Q: The target is a gamma-glutamylcyclotransferase family protein from Verrucomicrobiales: MMSDLLFVYGALRKGASNNWRMEGACCLGSAEVLGILVKIDWYPGLVLKGDTRVKGEVYEVGADLLKKLDKFEGIGSQDEVEAEYHRIRIDVSLREEPTKAWVYEWLKGIEDYEVVHSGDWLSAMESDA

The starting minibinder is: GRILEEETAEEIIARIPRMSRAELEALLARADADVPSVDREFEAAIDEKPGPEGEAEVRRFRRQFRELNSIIRRTKKQLAAQ

Predicted structure:
Amino acid sequence: MMSDLLFVYGALRKGASNNWRMEGACCLGSAEVLGILVKIDWYPGLVLKGDTRVKGEVYEVGADLLKKLDKFEGIGSQDEVEAEYHRIRIDVSLREEPTKAWVYEWLKGIEDYEVVHSGDWLSAMESDA
Amino acid sequence: GRILEEETAEEIIARIPRMSRAELEALLARADADVPSVDREFEAAIDEKPGPEGEAEVRRFRRQFRELNSIIRRTKKQLAAQ
């Protein structure tokens, strides 16, 4: 019954390759979290330690969509390669107001990946072009 | 057929640095066209087969989706370098 809030910072963002998966969900606006954003490949990882303002959006998502997004992100997979994220609830700054939202946090190490110092995945993808 | 049914992602990626512009444009077009098809299989696997068989199909198509996107990114990068 109750909708969940989801903070997206990577491939699901408006302007990113997989935003179409958010079709039907209501975007509540731009948001930020503090953390470290790294470039994994065509998609990023976020760890919730560090001082970078990581840019994204908050969506209101229904239970069915959230289940599909979990599958897309490999949540609960028995395959170690695919078990790259977990979903947790955190405080995000939504239009400068604290809001509780889910986020897909990267579970693997970050030492081998390039840090996106801007905190903005979309800008990082433009630089790669 | 889909490009990953004909050739592995590793084999395709290895060829990208030596492809002509015309070959890269063709690869990009094929990979872009395959993405929605693979995604439909992913969605079908989620909806149609609960349990271990369905989970295996979800993992298979998720992997194919990820590989296609890696090919697309690398192909675009190579085109930009020319």

A: Every structure and outcome here is a computed prediction, without experimental confirmation.

Q: With the start as our working design, does the binder mutation Arg59→Asn gain or lose affinity?

A: Neither; predicted affinity is conserved, so Arg59 stays. On helix 3, it only grazes the target's Ser77, Asp79 and Glu82. Asparagine hydrogen-bonds to Ser77 and rests against Glu82, with no evident benefit.

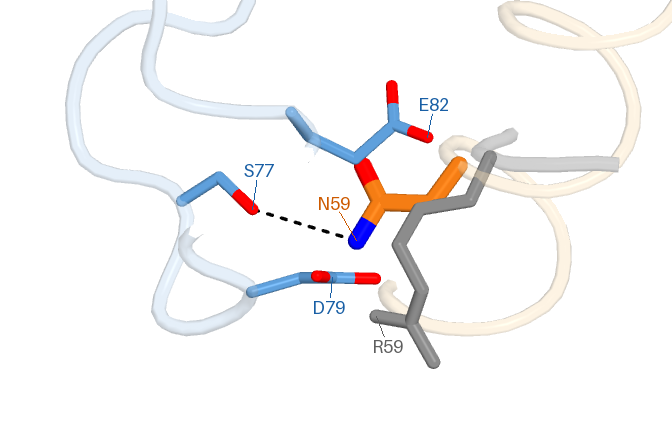
Arg59→Asn, with the old side chain gray, the new one orange, and target Ser77, Asp79 and Glu82 blue. Here and below, any dashes link polar atoms that lie close in one sampled model; the description keeps to bonds found in a majority of the models.

Q: Does Arg73→Pro leave the target bound more firmly?

A: No, about as firmly in the prediction, and it isn't kept. Proline gives up this helix 3 arginine's packing against target Trp42 and salt bridges to Asp41 and Asp128. It also removes a positive charge near target Lys39, which may offset those losses.

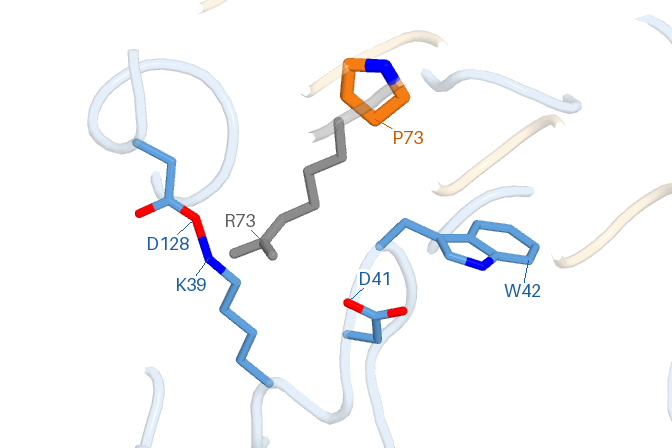
Arg73→Pro beside target Lys39, Asp41, Trp42 and Asp128.

Q: Is Arg62→Asp bad news for binding?

A: Yes, predicted binding is far worse. From helix 3, Arg62 hydrogen-bonds to the target backbone at Phe72 and Glu73 and pairs with Glu82 and Glu84. The mutant cannot be placed reliably, plausibly because aspartate is too short and repels those glutamates.

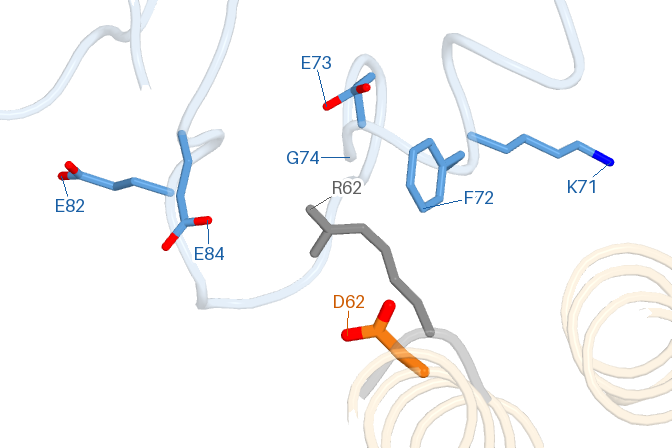
Arg62→Asp with target Phe72, Glu73, Glu82 and Glu84.

Q: Which way does binding move with Glu43→Val?

A: Sharply upward in the prediction, so Val43 joins the working design. This helix 2 position trades salt bridges with target Arg21 and Lys68 for glancing contact with Trp20 and Arg21. Binder Ile46 gains packing against target Lys68, though some packing elsewhere is lost. The contacts don't readily explain so large a gain.

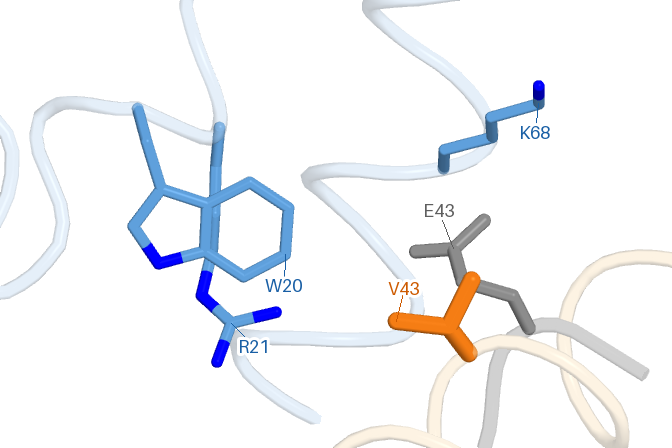
Glu43→Val near target Trp20, Arg21 and Lys68.

Q: Could Asp39→Met/Arg62→Glu weaken the interaction?

A: Yes, it is expected to weaken it greatly, and no dependable complex emerges. The mutations remove Asp39's salt bridge from helix 2 to target Arg21 and reverse the charge facing target Glu84. The earlier Arg62 mutant makes that reversal a suspect, but neither mutation is isolated.

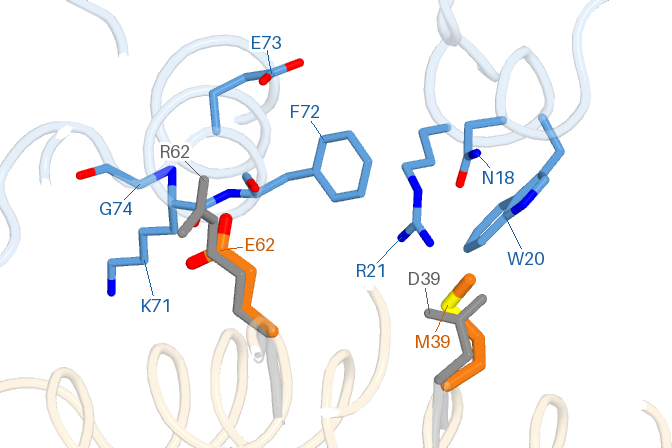
Asp39→Met/Arg62→Glu laid onto the working design's pose, with target Trp20, Arg21, Phe72 and Glu73.

Q: Does Arg62→Phe/Arg66→Lys gain or lose affinity?

A: It loses a great deal of predicted affinity, leaving its placement uncertain. Phenylalanine cannot supply Arg62's polar contacts. Lysine keeps the charge of Arg66, one turn along helix 3, but may not reproduce its hold on target Trp42, Tyr43 and Glu84. Either or both could be responsible.

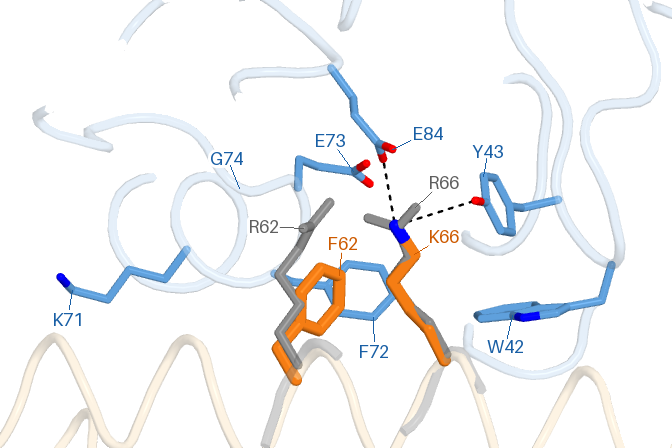
Arg62→Phe/Arg66→Lys with target Trp42, Tyr43, Phe72 and Glu84.

Q: Does Arg66→Glu hold the target more firmly?

A: No, far less firmly as modelled, with no trustworthy bound arrangement. Arg66 lies against target Trp42, hydrogen-bonds to Tyr43 and forms a salt bridge with Glu84. Glutamate would probably turn that last attraction into repulsion.

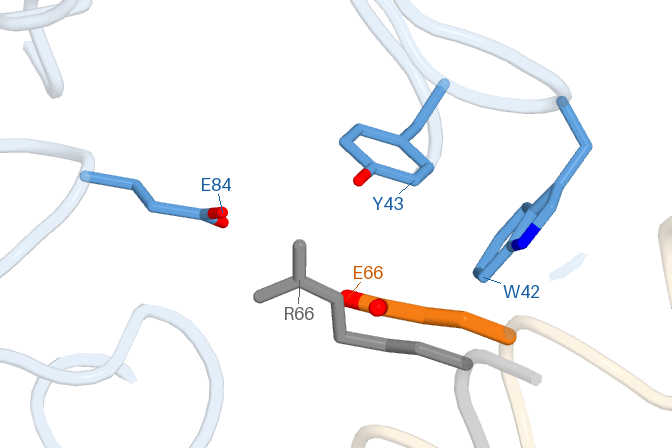
Arg66→Glu beside target Trp42, Tyr43 and Glu84.

Q: Is Phe65→Leu bad news for binding?

A: No, the prediction is good news, and Leu65 joins Val43 in the working design. On helix 3, phenylalanine touches target Trp42 and Phe72, while leucine touches only Phe72. The smaller side chain may let helix 2 settle better: binder Val35 and Asp39 now meet target Trp20, and binder Phe42 meets target Lys71. Binder Ser70 does lose its hydrogen bond to target Asp41.

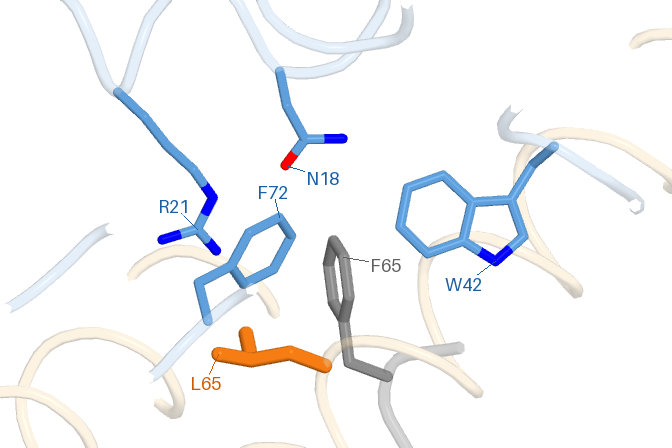
Phe65→Leu among target Asn18, Arg21, Trp42 and Phe72.

Q: In which direction does Glu55→Gly shift binding?

A: Downward: computed binding deteriorates. Glutamate brushes target Gln78, and glycine brushes Asp79. Elsewhere, binder Ile46 and Asp47 lose their packing and salt bridge, respectively, with target Lys68. Flexible glycine may loosen helix 3 and disturb its neighbor.

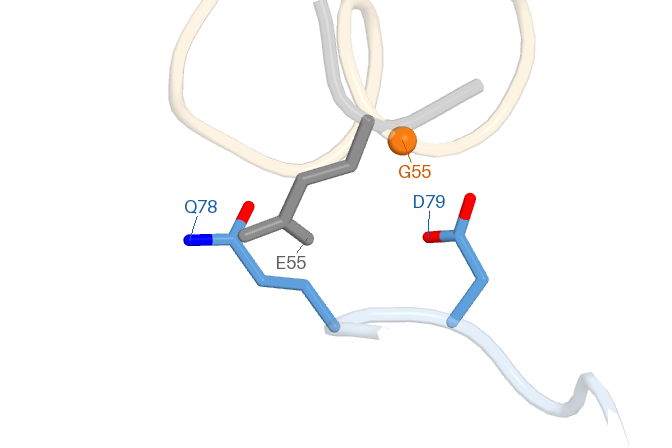
Glu55→Gly near target Gln78 and Asp79.

Q: Could Asn69→Thr weaken the interaction?

A: Yes, it is predicted to. Both side chains reach from helix 3 to target Trp42, but threonine lacks asparagine's hydrogen bond to target Asn18. Losing it with little in return may explain the drop.

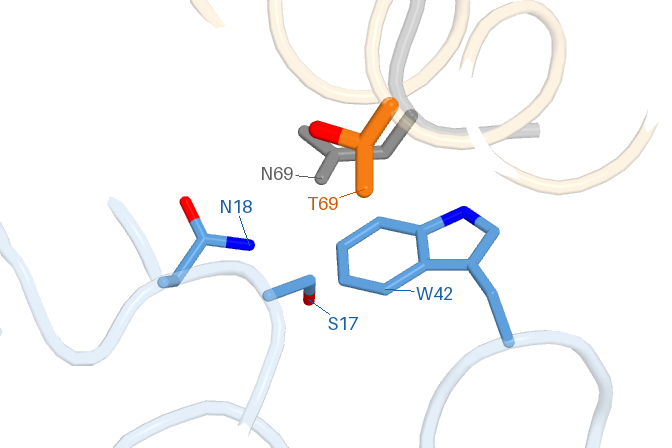
Asn69→Thr with target Ser17, Asn18 and Trp42.

Q: Does Asp32→Glu gain or lose affinity?

A: Neither; modelled affinity holds steady, and Asp32 stays. The charge is unchanged, and neither side chain at this helix 2 position makes lasting contact with the target.

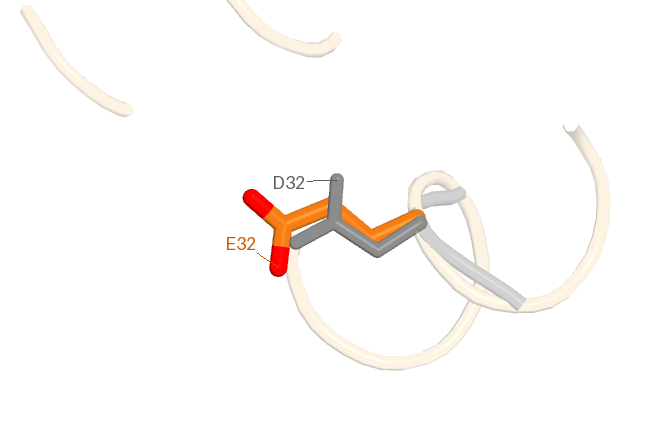
Asp32→Glu, with no target residue close enough to draw.

Q: Is the target bound more firmly with Asn69→Phe?

A: No, about as firmly by prediction, so Asn69 remains. The hydrogen bond goes, but the ring lies against target Asn18, Trp42 and Phe72, and that broader packing may compensate.

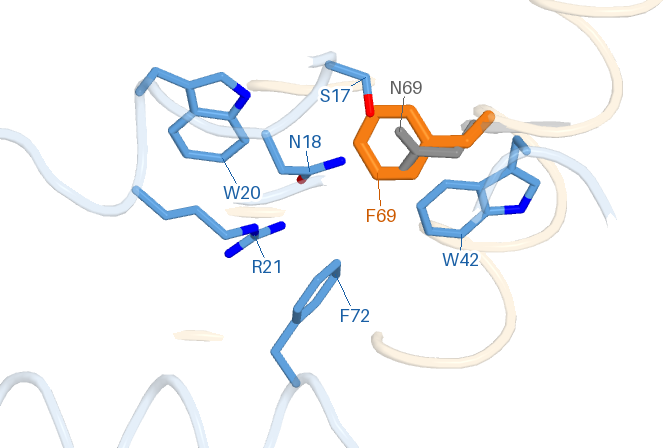
Asn69→Phe among target Asn18, Trp42 and Phe72.

Q: Is Phe42→Glu bad news for binding?

A: Yes, very bad: predicted binding falls steeply, and the mutant finds no convincing position. The binder's Phe42, on helix 2, nestles against target Lys71 and Phe72. Glutamate would put a charge where nonpolar packing seems to be needed, despite the nearby lysine.

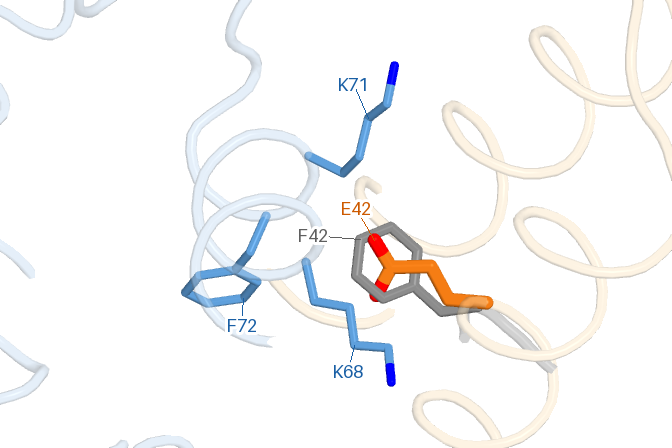
Phe42→Glu laid onto the working design's pose, with target Lys68, Lys71 and Phe72.

Q: Which way does binding go with Asp39→Thr/Lys77→Val?

A: Far downward as computed, with no reliable geometry. Asp39 touches target Trp20 and pairs with Arg21, whereas binder Lys77, on helix 3, only skims target Asp128. Losing the salt bridge is a plausible cause, but the two effects can't be separated.

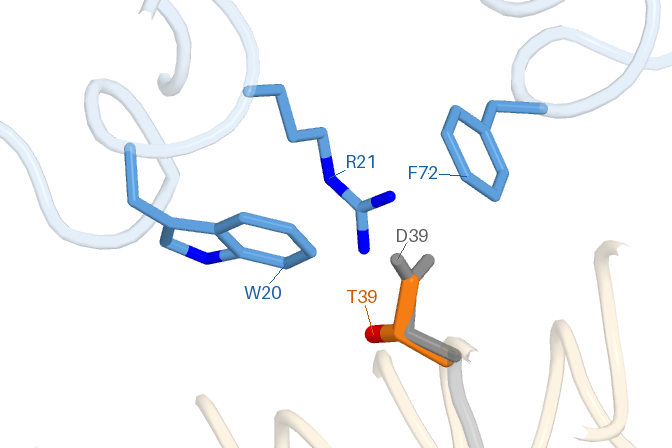
Asp39→Thr beside target Trp20, Arg21 and Phe72.

Q: Could Arg62→Tyr weaken the interaction?

A: Yes, severely, according to the prediction, which leaves the docking unresolved. Tyrosine cannot replace the salt bridges to target Glu82 and Glu84, and may miss the backbone hydrogen bonds too. With acidic and aromatic replacements both faring poorly, this site appears to need arginine's charge and reach.

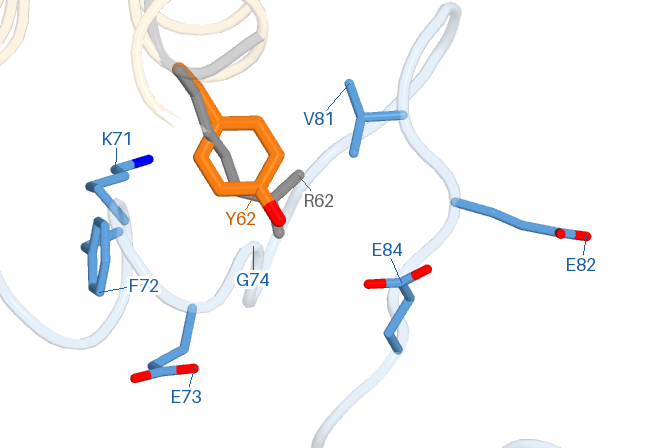
Arg62→Tyr with target Phe72, Glu73, Glu82 and Glu84.

Q: Does Asn69→Leu gain or lose affinity?

A: It loses predicted affinity heavily. Leucine touches target Trp42 and Phe72 but drops Asn18, and binder Arg62 loses its hydrogen bond to the backbone of target Glu73. Asparagine and phenylalanine both engage target Asn18 while threonine and leucine don't, so that contact may matter more than polarity.

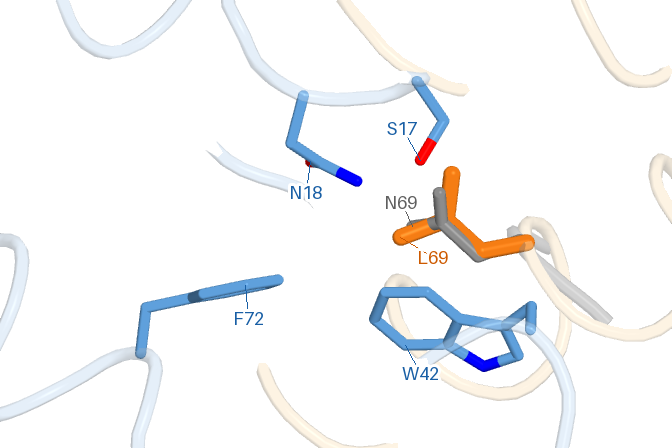
Asn69→Leu near target Asn18, Trp42 and Phe72.

Q: Does Arg73→Tyr/Ala80→Phe leave the target bound more firmly?

A: Yes, more firmly as modelled, and both enter the working design. Tyr73 keeps the packing against target Trp42, adds Met125, and hydrogen-bonds to Lys39 and Asp128, where arginine paired with Asp128 but put a like charge near Lys39. Farther along helix 3, Phe80 loses alanine's contact with target Ala129 and makes no steady replacement. The contacts suggest a role for tyrosine, but no mutant isolates it.

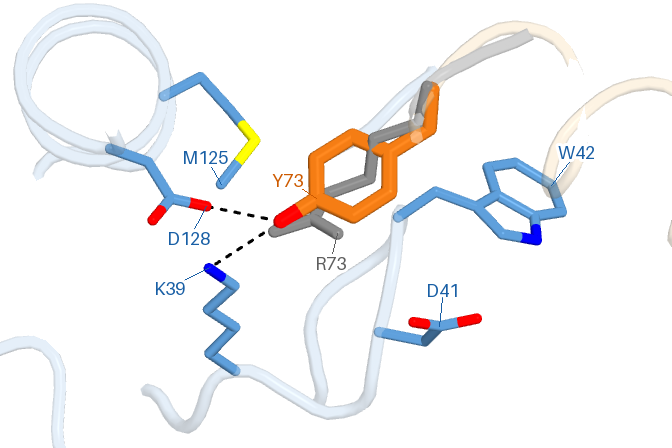
Arg73→Tyr with target Lys39, Trp42, Met125 and Asp128.

Q: Which design is best overall?

A: The one carrying Glu43→Val/Phe65→Leu/Arg73→Tyr/Ala80→Phe, which has a confidently modelled interface and is predicted to bind far better than the start: GRILEEETAEEIIARIPRMSRAELEALLARADADVPSVDREFVAAIDEKPGPEGEAEVRRFRRQLRELNSIIYRTKKQLFAQ

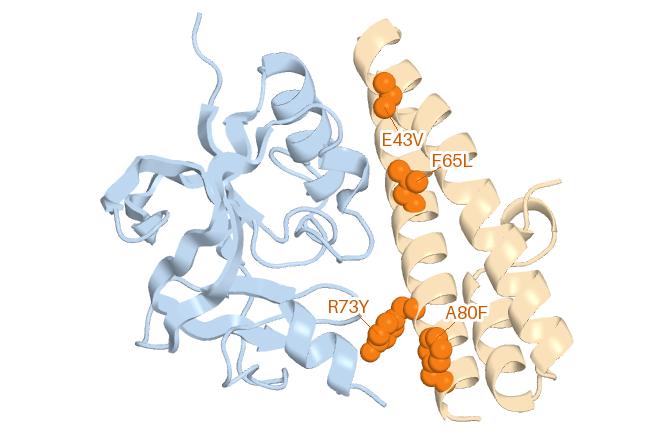
The final complex, with the target pale blue, the binder pale orange, and side chains that differ from the start as orange spheres.

Q: What does this target want from a binder?

A: On helix 3, the predictions favor arginines at 62 and 66, facing the target's Glu82 and Glu84 and hydrogen-bonding to its Phe72 backbone and Tyr43. They prefer leucine to phenylalanine at binder position 65, and a residue at 69 that reaches target Asn18. Binder Tyr73 and Phe80 are favored as a pair.

On helix 2, they favor Phe42 against target Lys71 and Phe72, and small, nonpolar valine over glutamate at 43. Binder Asp39, paired with target Arg21, seems worth keeping, though it is never changed alone.

They disfavor acidic side chains at binder positions 42, 62 and 66, an aromatic ring at 62, glycine at 55, and threonine or leucine at 69.